# Side-chain changes in an antibody Fv against a Roseomonas cytosolic protein

The starting design is an antibody Fv modelled against a largely helical surface of a cytosolic protein from Roseomonas.

Target sequence: MTEDTVAKTETLVRHLREQEHHAEADRLQAAVKEKQGGNAFLEGLRDVCQTVLTALEAIDPKTELLAEELRLEIDRRLGHNPAPPPTEKA

Starting design: VH: QITLKESGPTLVKPTQTLTLTCTFSGFSIDDGVAFASWIRQPPGKALEWLASIFPLDVKHYNPSLKSRLTVTKDTSKNQVVLTMTNMDPVDTATYYCARTDGLYFAYWGQGTLVTVSS VL: DIQMTQSPSSLSTSVGDRVTITCRASQDVDDYLAWYQQKPGKAPKLLIYDASKLQSGVASRFSGSGSGTDFTFTISSLQPEDVATYFCQQLEYYPFTFGQGTKLEIK

This is the structural model for those sequences.
């Protein structure tokens, strides 16, 4: 886990809270507090990014771009091919 | 050097479907620091955003046109494709593809004028 | 949808003059605002991002300021090559929306 990944995650938490997505922000914040490096932390972070990209309503472009960036960075670190794309939004 | 180029028909009849292709060079469309968009400009009028597609294939459409628009990508060809159904003379415009650097559209194709007339 | 209103719609002035163009958003867009230059027959060129930051390779006579709903674009000393249409774009909310543009000409 790099300091850059933690900083981006903290920024994503702020953006989600600004848009009233508190449950997702709480999940991300809990994951960062645990600071359990390695794959378990990265998988948890990936799951929240996937939720942002596929399931949440009314997110703004900057939040979506950050979630995309984090998800791709996490997949690359885990050695995954990127997961199949989510369904389209608005 | 990053470049974008639009290709497709320049003349379309009313009711036909328009298909435009944007080919990227010097940049992968799967890069997670940017997204691609289609934006049009009727002669002498404001730019209008049509659709965006992100590296993980998340798509957004202008709500006023959503029923008529489809955006897709072909990663193997480094291309983004726009399809717009039921064309009308009011859709006559220059169509641009663009790519962001971060959130902002730093890279644009040259544009292609699409004329819709009988 | 966020309406972007520019003024003036056109402006004719002299080389060396200071040019000021304003853009007003119908809702708070924070600082997620860009300014573009477009010359006839050409694609737009990004000049200013984040309301006030100069894009790489853009001349320092161009600047932007503002946040929220009221934004200003300035050319400190107009040059002949600056003849173009200038417009703003907000990127805080979908759909992305553009101002109608300000056509700048030299007397």
């Amino acid at each position: 886990m790099t300091e850059d990944t933690v900083a981006k995650t903290e920024t994503l938490v702020r953006h989600l809270r600004e848009q009233e997505h508190h449950a997702e922000a709480d999940r991300l914040q809990a994951a960062v507090k645990e600071k359990q490096g390695g794959n378990a932390f990265l998988e948890g972070l990936r799951d929240v990014c996937q939720t942002v990209l596929t399931a949440l309503e009314a997110i703004d472009p900057k939040t979506e771009l950050l979630a995309e960036e984090l998800r791709l960075e996490i997949d690359r670190r885990l050695g995954h091919n990127p997961a199949p794309p989510p369904t389209e939004k608005a | 050097q990053i470049t974008l180029k639009e290709s497709g028909p320049t003349l379309v009849k009313p009711t036909q479907t328009l298909t435009l292709t944007c080919t990227f060079s010097g940049f992968s469309i799967d890069d997670g620091v940017a997204f691609a968009s289609w934006i049009r400009q009727p002669p002498g009028k404001a730019l209008e955003w049509l659709a965006s597609i992100f590296p993980l294939d998340v798509k957004h459409y202008n709500p006023s046109l959503k029923s008529r628009l489809t955006v897709t990508k072909d990663t193997s060809k480094n291309q983004v494709v726009l399809t717009m159904t039921n064309m009308d003379p009011v859709d006559t415009a220059t169509y641009y593809c663009a790519r962001t650097d971060g959130l902002y559209f730093a890279y644009w194709g040259q544009g292609t004028l699409v004329t819709v007339s009988s | 949808d966020i309406q972007m209103t520019q003024s003036p719609s056109s402006l004719s002035t002299s080389v060396g003059d200071r040019v000021t163009i304003t853009c007003r958003a119908s809702q708070d867009v924070d600082d997620y605002l860009a300014w573009y230059q477009q010359k006839p027959g050409k694609a737009p060129k990004l000049l200013i991002y984040d309301a006030s930051k100069l894009q790489s390779g853009v001349a320092s006579r161009f600047s932007g300021s503002g946040s929220g709903t009221d934004f200003t674009f300035t050319i400190s000393s107009l040059q002949p090559e600056d003849v173009a249409t200038y417009f703003c774009q907000q990127l805080e909310y979908y759909p992305f929306t553009f101002g109608q543009g300000t056509k700048l000409e030299i007397k």

All structures are computed, and each shift in binding reflects how a predictive model rates the interface, with nothing measured. Binder residues are marked HC (heavy chain) or LC (light chain), and unmarked residues belong to the target. Numbering is sequential along each chain.

CDR-H2 supplies much of the starting interface. HC F54 lies against E64, L65 and E68, HC L56 makes a backbone hydrogen bond to E68, and HC H60 hydrogen-bonds to E64, as does LC Y94. HC L103, LC Y94 and LC F96 gather around P61, while HC V33 meets E69 and LC Y32 meets K62.

## 1. HC F54L

With HC F54L, the mutant ranks higher than the start and becomes the running best. Leucine keeps the contact with E68 but gives up E64 and L65. Meanwhile HC V33 reaches L65 and E68, and HC F35 reaches P61, suggesting that removing the bulky ring lets CDR-H1 settle against the helix.

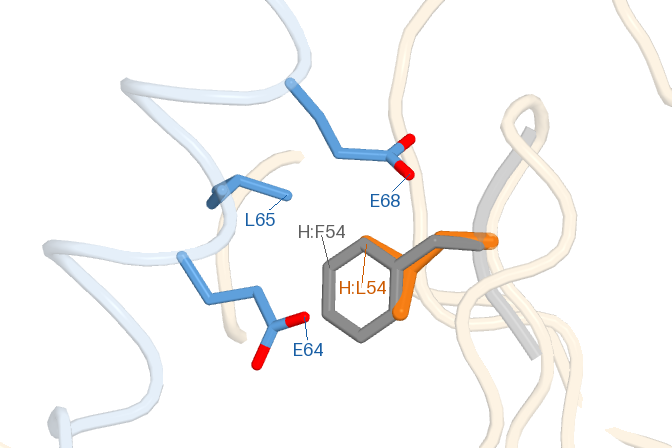
HC F54L beside E64, L65 and E68, with the old side chain gray, the new one orange and target residues blue. Here and below, any dashes link polar atoms that lie close in one sampled model; a bond that most other predictions lack is treated as absent in the text.

## 2. HC L54G

Predicted affinity falls with HC L54G, so leucine stays. Glycine makes no stable target contact, HC L56 loses L72 and its hydrogen bond to E68, and HC F35 trades P61 for E64. Some side-chain bulk here appears necessary to support the neighbouring contacts.

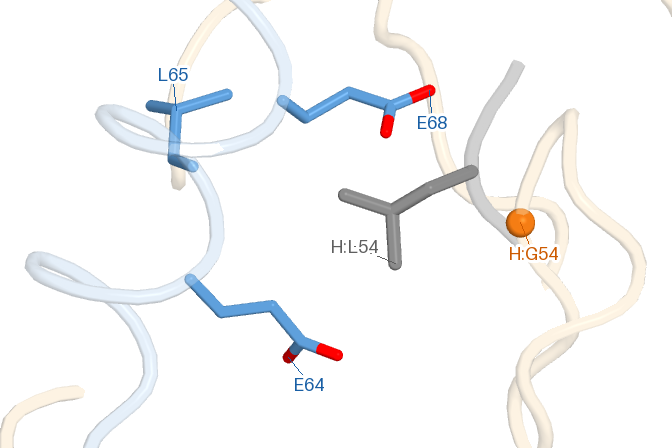
HC L54G with target residues E64, L65 and E68.

## 3. HC G32D and LC Y93S

The mutant combining HC G32D and LC Y93S is predicted to bind better, and both changes are carried forward. HC position 32 has no lasting target contact in either form, and LC position 93 only grazes P61. Elsewhere HC D57 gains P85, while LC E92 loses its salt bridge to K62. These contacts do not explain the gain, and neither change can be credited alone.

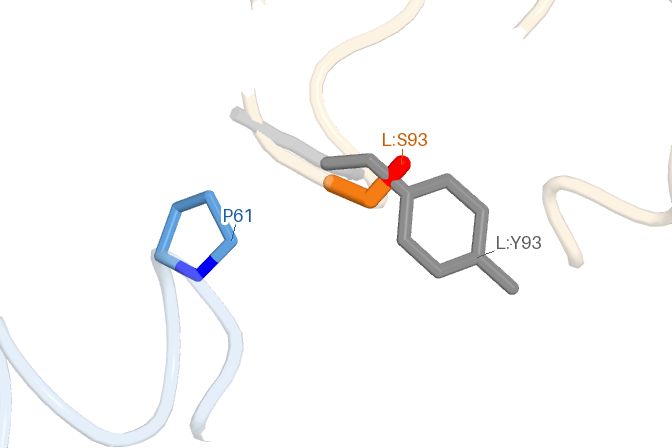
LC Y93S near target residue P61.

## 4. HC D31G

HC D31G leaves the ranking about level and is not kept. The aspartate forms a salt bridge and a backbone hydrogen bond with R76, whereas glycine merely brushes L72. The ion pair may contribute little overall, as is common where water competes for charged groups.

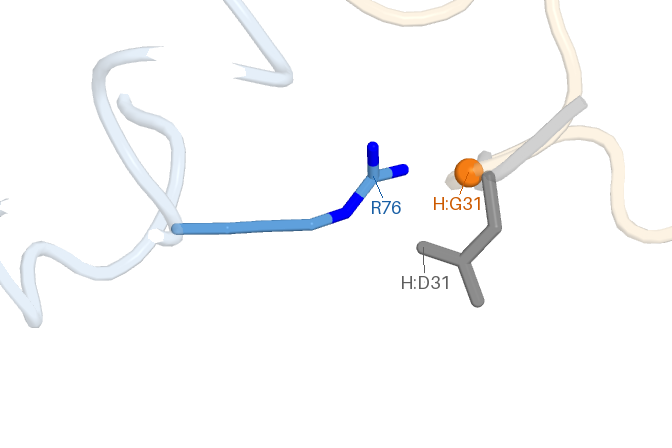
HC D31G and target residue R76.

## 5. HC H60R and LC L91S

Predicted affinity hardly moves with HC H60R and LC L91S, and the running best stands. Arginine replaces the histidine's hydrogen bond to E64 with a salt bridge, while LC position 91 stays at the fringe of P61. E64 seems to accept either polar partner, unless the two changes offset each other.

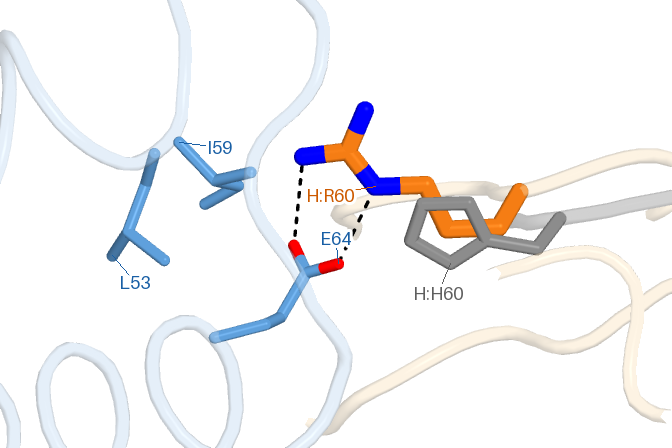
HC H60R among target residues L53, I59 and E64.

## 6. HC P55I and HC V58N

Together, HC P55I and HC V58N rank about the same as the running best, and neither is retained. Isoleucine preserves the L72 contact and adds a backbone hydrogen bond to E68. Asparagine exchanges contact with P86 for hydrogen bonds to E64 and the L53 backbone. The new bonds may only repay the cost of stripping water from these groups.

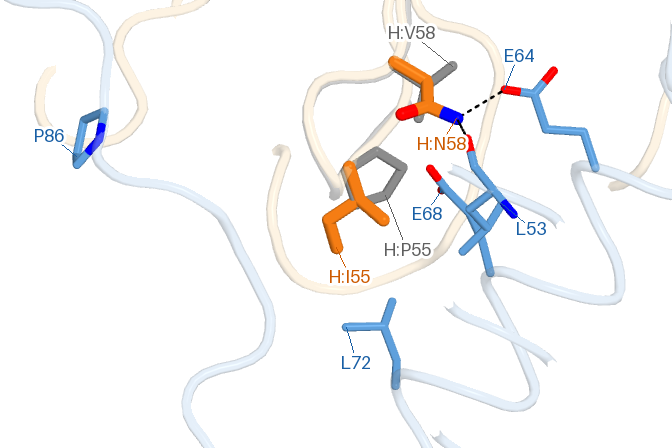
HC V58N and HC P55I with L53, E64, E68, L72 and P86.

## 7. HC A34V and LC Y94A

The mutant carrying HC A34V and LC Y94A is expected to be a far weaker binder and is dropped. It cannot be placed reliably on the target, so its contacts are unknown. Alanine lacks both the ring that rests on P61 and the hydroxyl that bonds to E64, a plausible cause. The added bulk at HC position 34, previously just within reach of L65, could also contribute.

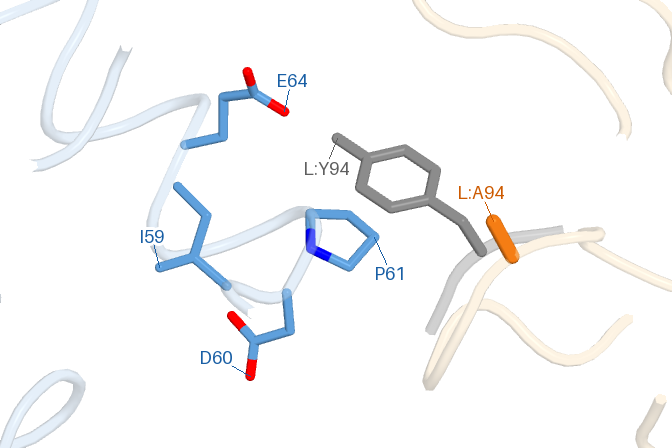
LC Y94A laid onto the earlier design's pose, beside I59, D60, P61 and E64.

## 8. HC V58I and LC Y32D

HC V58I with LC Y32D is predicted to bind about equally well, leaving the running best in place. Isoleucine contacts L53 instead of P86, and aspartate replaces the tyrosine's packing against K62 with a salt bridge. In this pairing, matching the lysine's charge brings no evident advantage.

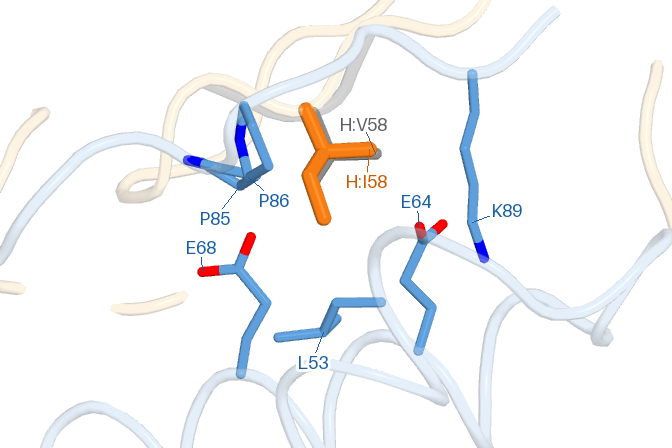
HC V58I with nearby target residues including L53, E64 and P86.

## 9. HC L54F and HC L103F

Predicted affinity falls sharply with HC L54F and HC L103F, and both are discarded. HC F103 meets the same residues as the leucine (P61, K62 and L65), and HC F54 regains L65. However, the pose shifts, and the CDR-H1 contacts gained in mutant 1 disappear. This fits crowding by the ring at HC position 54, although the share due to HC F103 is unresolved.

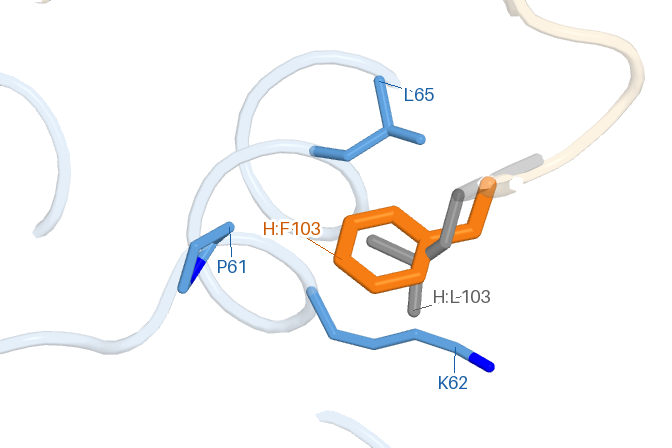
HC L103F beside P61, K62 and L65.

## 10. HC V33L

On its own, HC V33L ranks lower, so the running best keeps valine. Both side chains contact L65, E68 and E69, and the contacts therefore offer no direct explanation. The longer leucine may fit less comfortably against the helix.

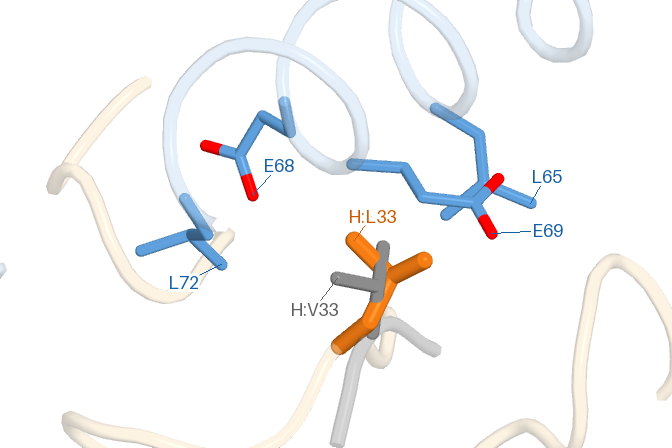
HC V33L with L65, E68, E69 and L72.

## 11. HC F35M and LC Y94H

The pair HC F35M and LC Y94H is predicted to bind far worse and is set aside. Where phenylalanine covers P61 and L65, methionine only skims L65. Histidine stays against P61 but lacks the tyrosine's hydrogen bond to E64, and HC V33 loses E68. New CDR-H2 contacts with E68 and P82 apparently cannot compensate, and either change could be responsible.

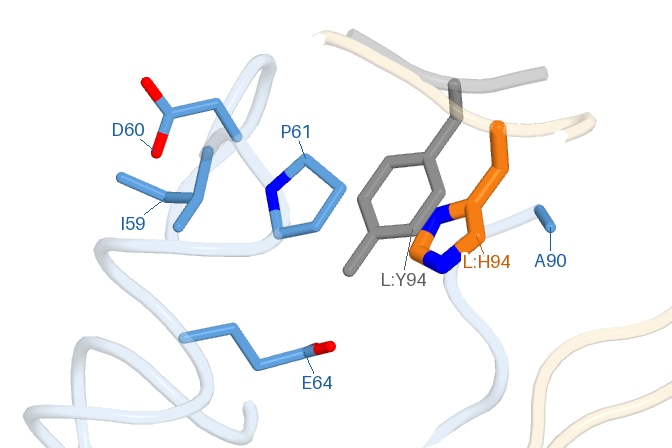
LC Y94H near I59, D60, P61 and E64.

## 12. HC L54N and LC E92D

A weaker binder is expected from HC L54N with LC E92D, so neither is adopted. Asparagine hydrogen-bonds to E68 but loses E64, and LC D92 forms a salt bridge with K62 where the glutamate sat near the like-charged D60. Yet HC F35 leaves P61 and L65 for E64, and HC P55 loses L72. The lost nonpolar packing probably outweighs the polar gains.

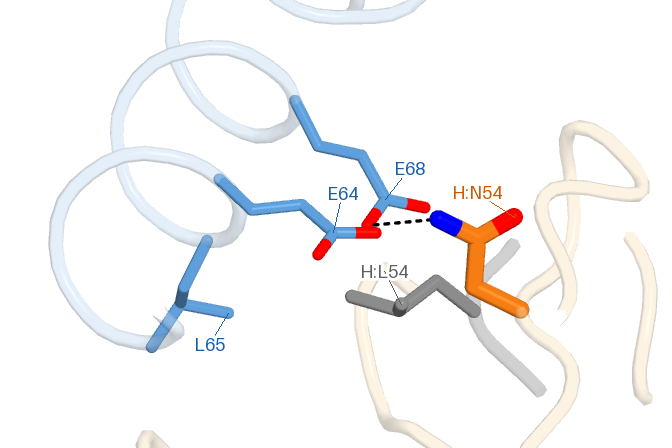
HC L54N beside E64, L65 and E68.

## 13. HC V58I and LC S93G

The ranking is essentially unchanged by HC V58I and LC S93G, and the running best holds. Isoleucine adds L53 to the existing P86 contact, while glycine, like serine, has only glancing contact with P61. Together with mutants 6 and 8, this suggests that HC position 58 is permissive.

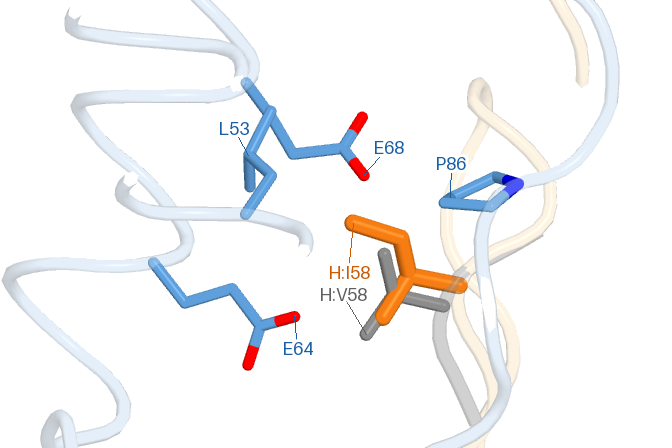
HC V58I with L53, E64, E68 and P86.

## 14. HC D30L and HC L103D

With HC D30L and HC L103D, the mutant ranks far lower and is not pursued. HC position 30 remains peripheral, moving from faint contact with L72 to faint contact with R76. At HC position 103, aspartate loses P61 and scarcely reaches K62 and L65. Placing a charge on this largely nonpolar patch is the likelier cause, though it is not tested alone.

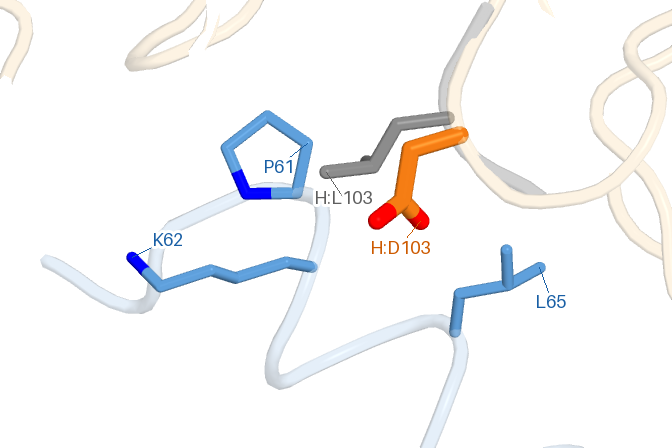
HC L103D with target residues P61, K62 and L65.

## 15. HC V33A and LC Y32K

Predicted affinity rises with HC V33A and LC Y32K, and this mutant becomes the running best. Alanine retains L65, E68 and E69, and lysine lies against K62 as tyrosine did, despite the like charge. HC P55 gains E68, while HC D57 loses P85. A smaller residue at HC position 33 may allow closer seating, consistent with mutant 10, but the two changes are not separated.

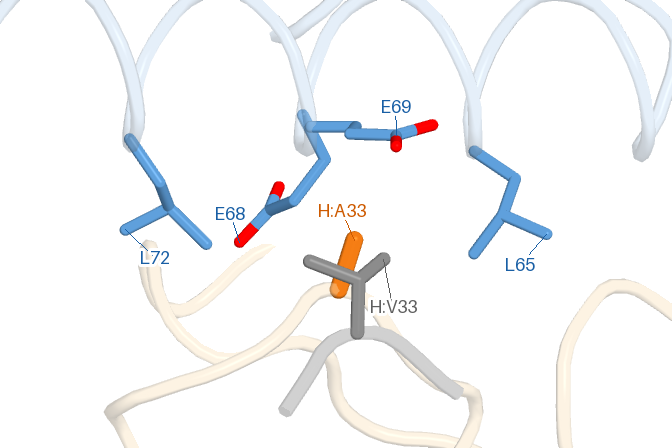
HC V33A beside L65, E68, E69 and L72.

## 16. HC P55Y and LC S93Y

HC P55Y combined with LC S93Y is predicted to bind worse, and neither is kept. HC Y55 retains L72, reaches P82, hydrogen-bonds to D75 and swaps packing against E68 for a backbone hydrogen bond. LC Y93 remains marginal to P61. The added contacts do not explain the decline, which might reflect the loss of proline's rigidity or the return of the tyrosine removed in mutant 3.

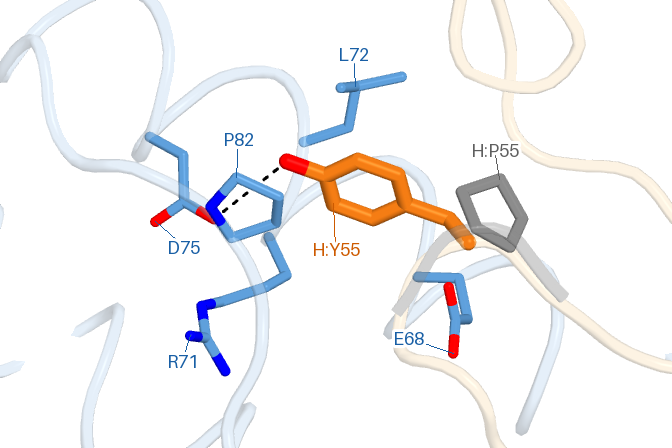
HC P55Y, with the old binder laid onto the new pose, near E68, R71, L72, D75 and P82.

## The best design and what the target favors

Mutant 15 is the best overall, ranking far higher than the start with a confidently predicted interface. It carries HC G32D, HC V33A, HC F54L, LC Y32K and LC Y93S.

Final design: VH: QITLKESGPTLVKPTQTLTLTCTFSGFSIDDDAAFASWIRQPPGKALEWLASILPLDVKHYNPSLKSRLTVTKDTSKNQVVLTMTNMDPVDTATYYCARTDGLYFAYWGQGTLVTVSS VL: DIQMTQSPSSLSTSVGDRVTITCRASQDVDDKLAWYQQKPGKAPKLLIYDASKLQSGVASRFSGSGSGTDFTFTISSLQPEDVATYFCQQLESYPFTFGQGTKLEIK

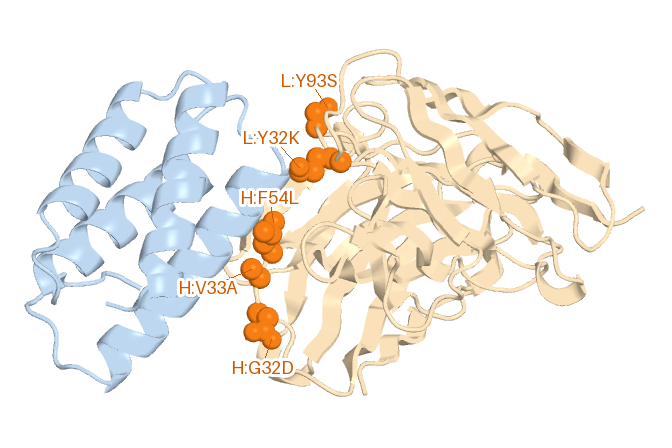
The final complex, with the target pale blue, the binder pale orange and side chains that differ from the start as orange spheres.

The predictions favor nonpolar cover for the patch around P61 and L65, supplied by HC F35, HC L103, LC Y94 and LC F96. Beside it, E64 takes hydrogen bonds from LC Y94 and HC H60, making tyrosine well suited to its double role. Further along the helix, HC P55 and HC L56 lie against E68 and L72, with a backbone hydrogen bond from HC L56 to E68.

Size appears to matter near the middle of the helix. Leucine is favored at HC position 54 over both phenylalanine and glycine, and a small side chain seems best at HC position 33. HC positions 31 and 58 look more tolerant.

The predictions argue against added bulk at HC positions 33 and 54. On the less direct evidence of paired changes, they also disfavor an acidic or aromatic residue at HC position 103 and replacement of HC F35 or LC Y94. No mutant that adds a hydrogen bond or salt bridge ranks higher, so close, uncrowded packing appears to be the better guide for this target.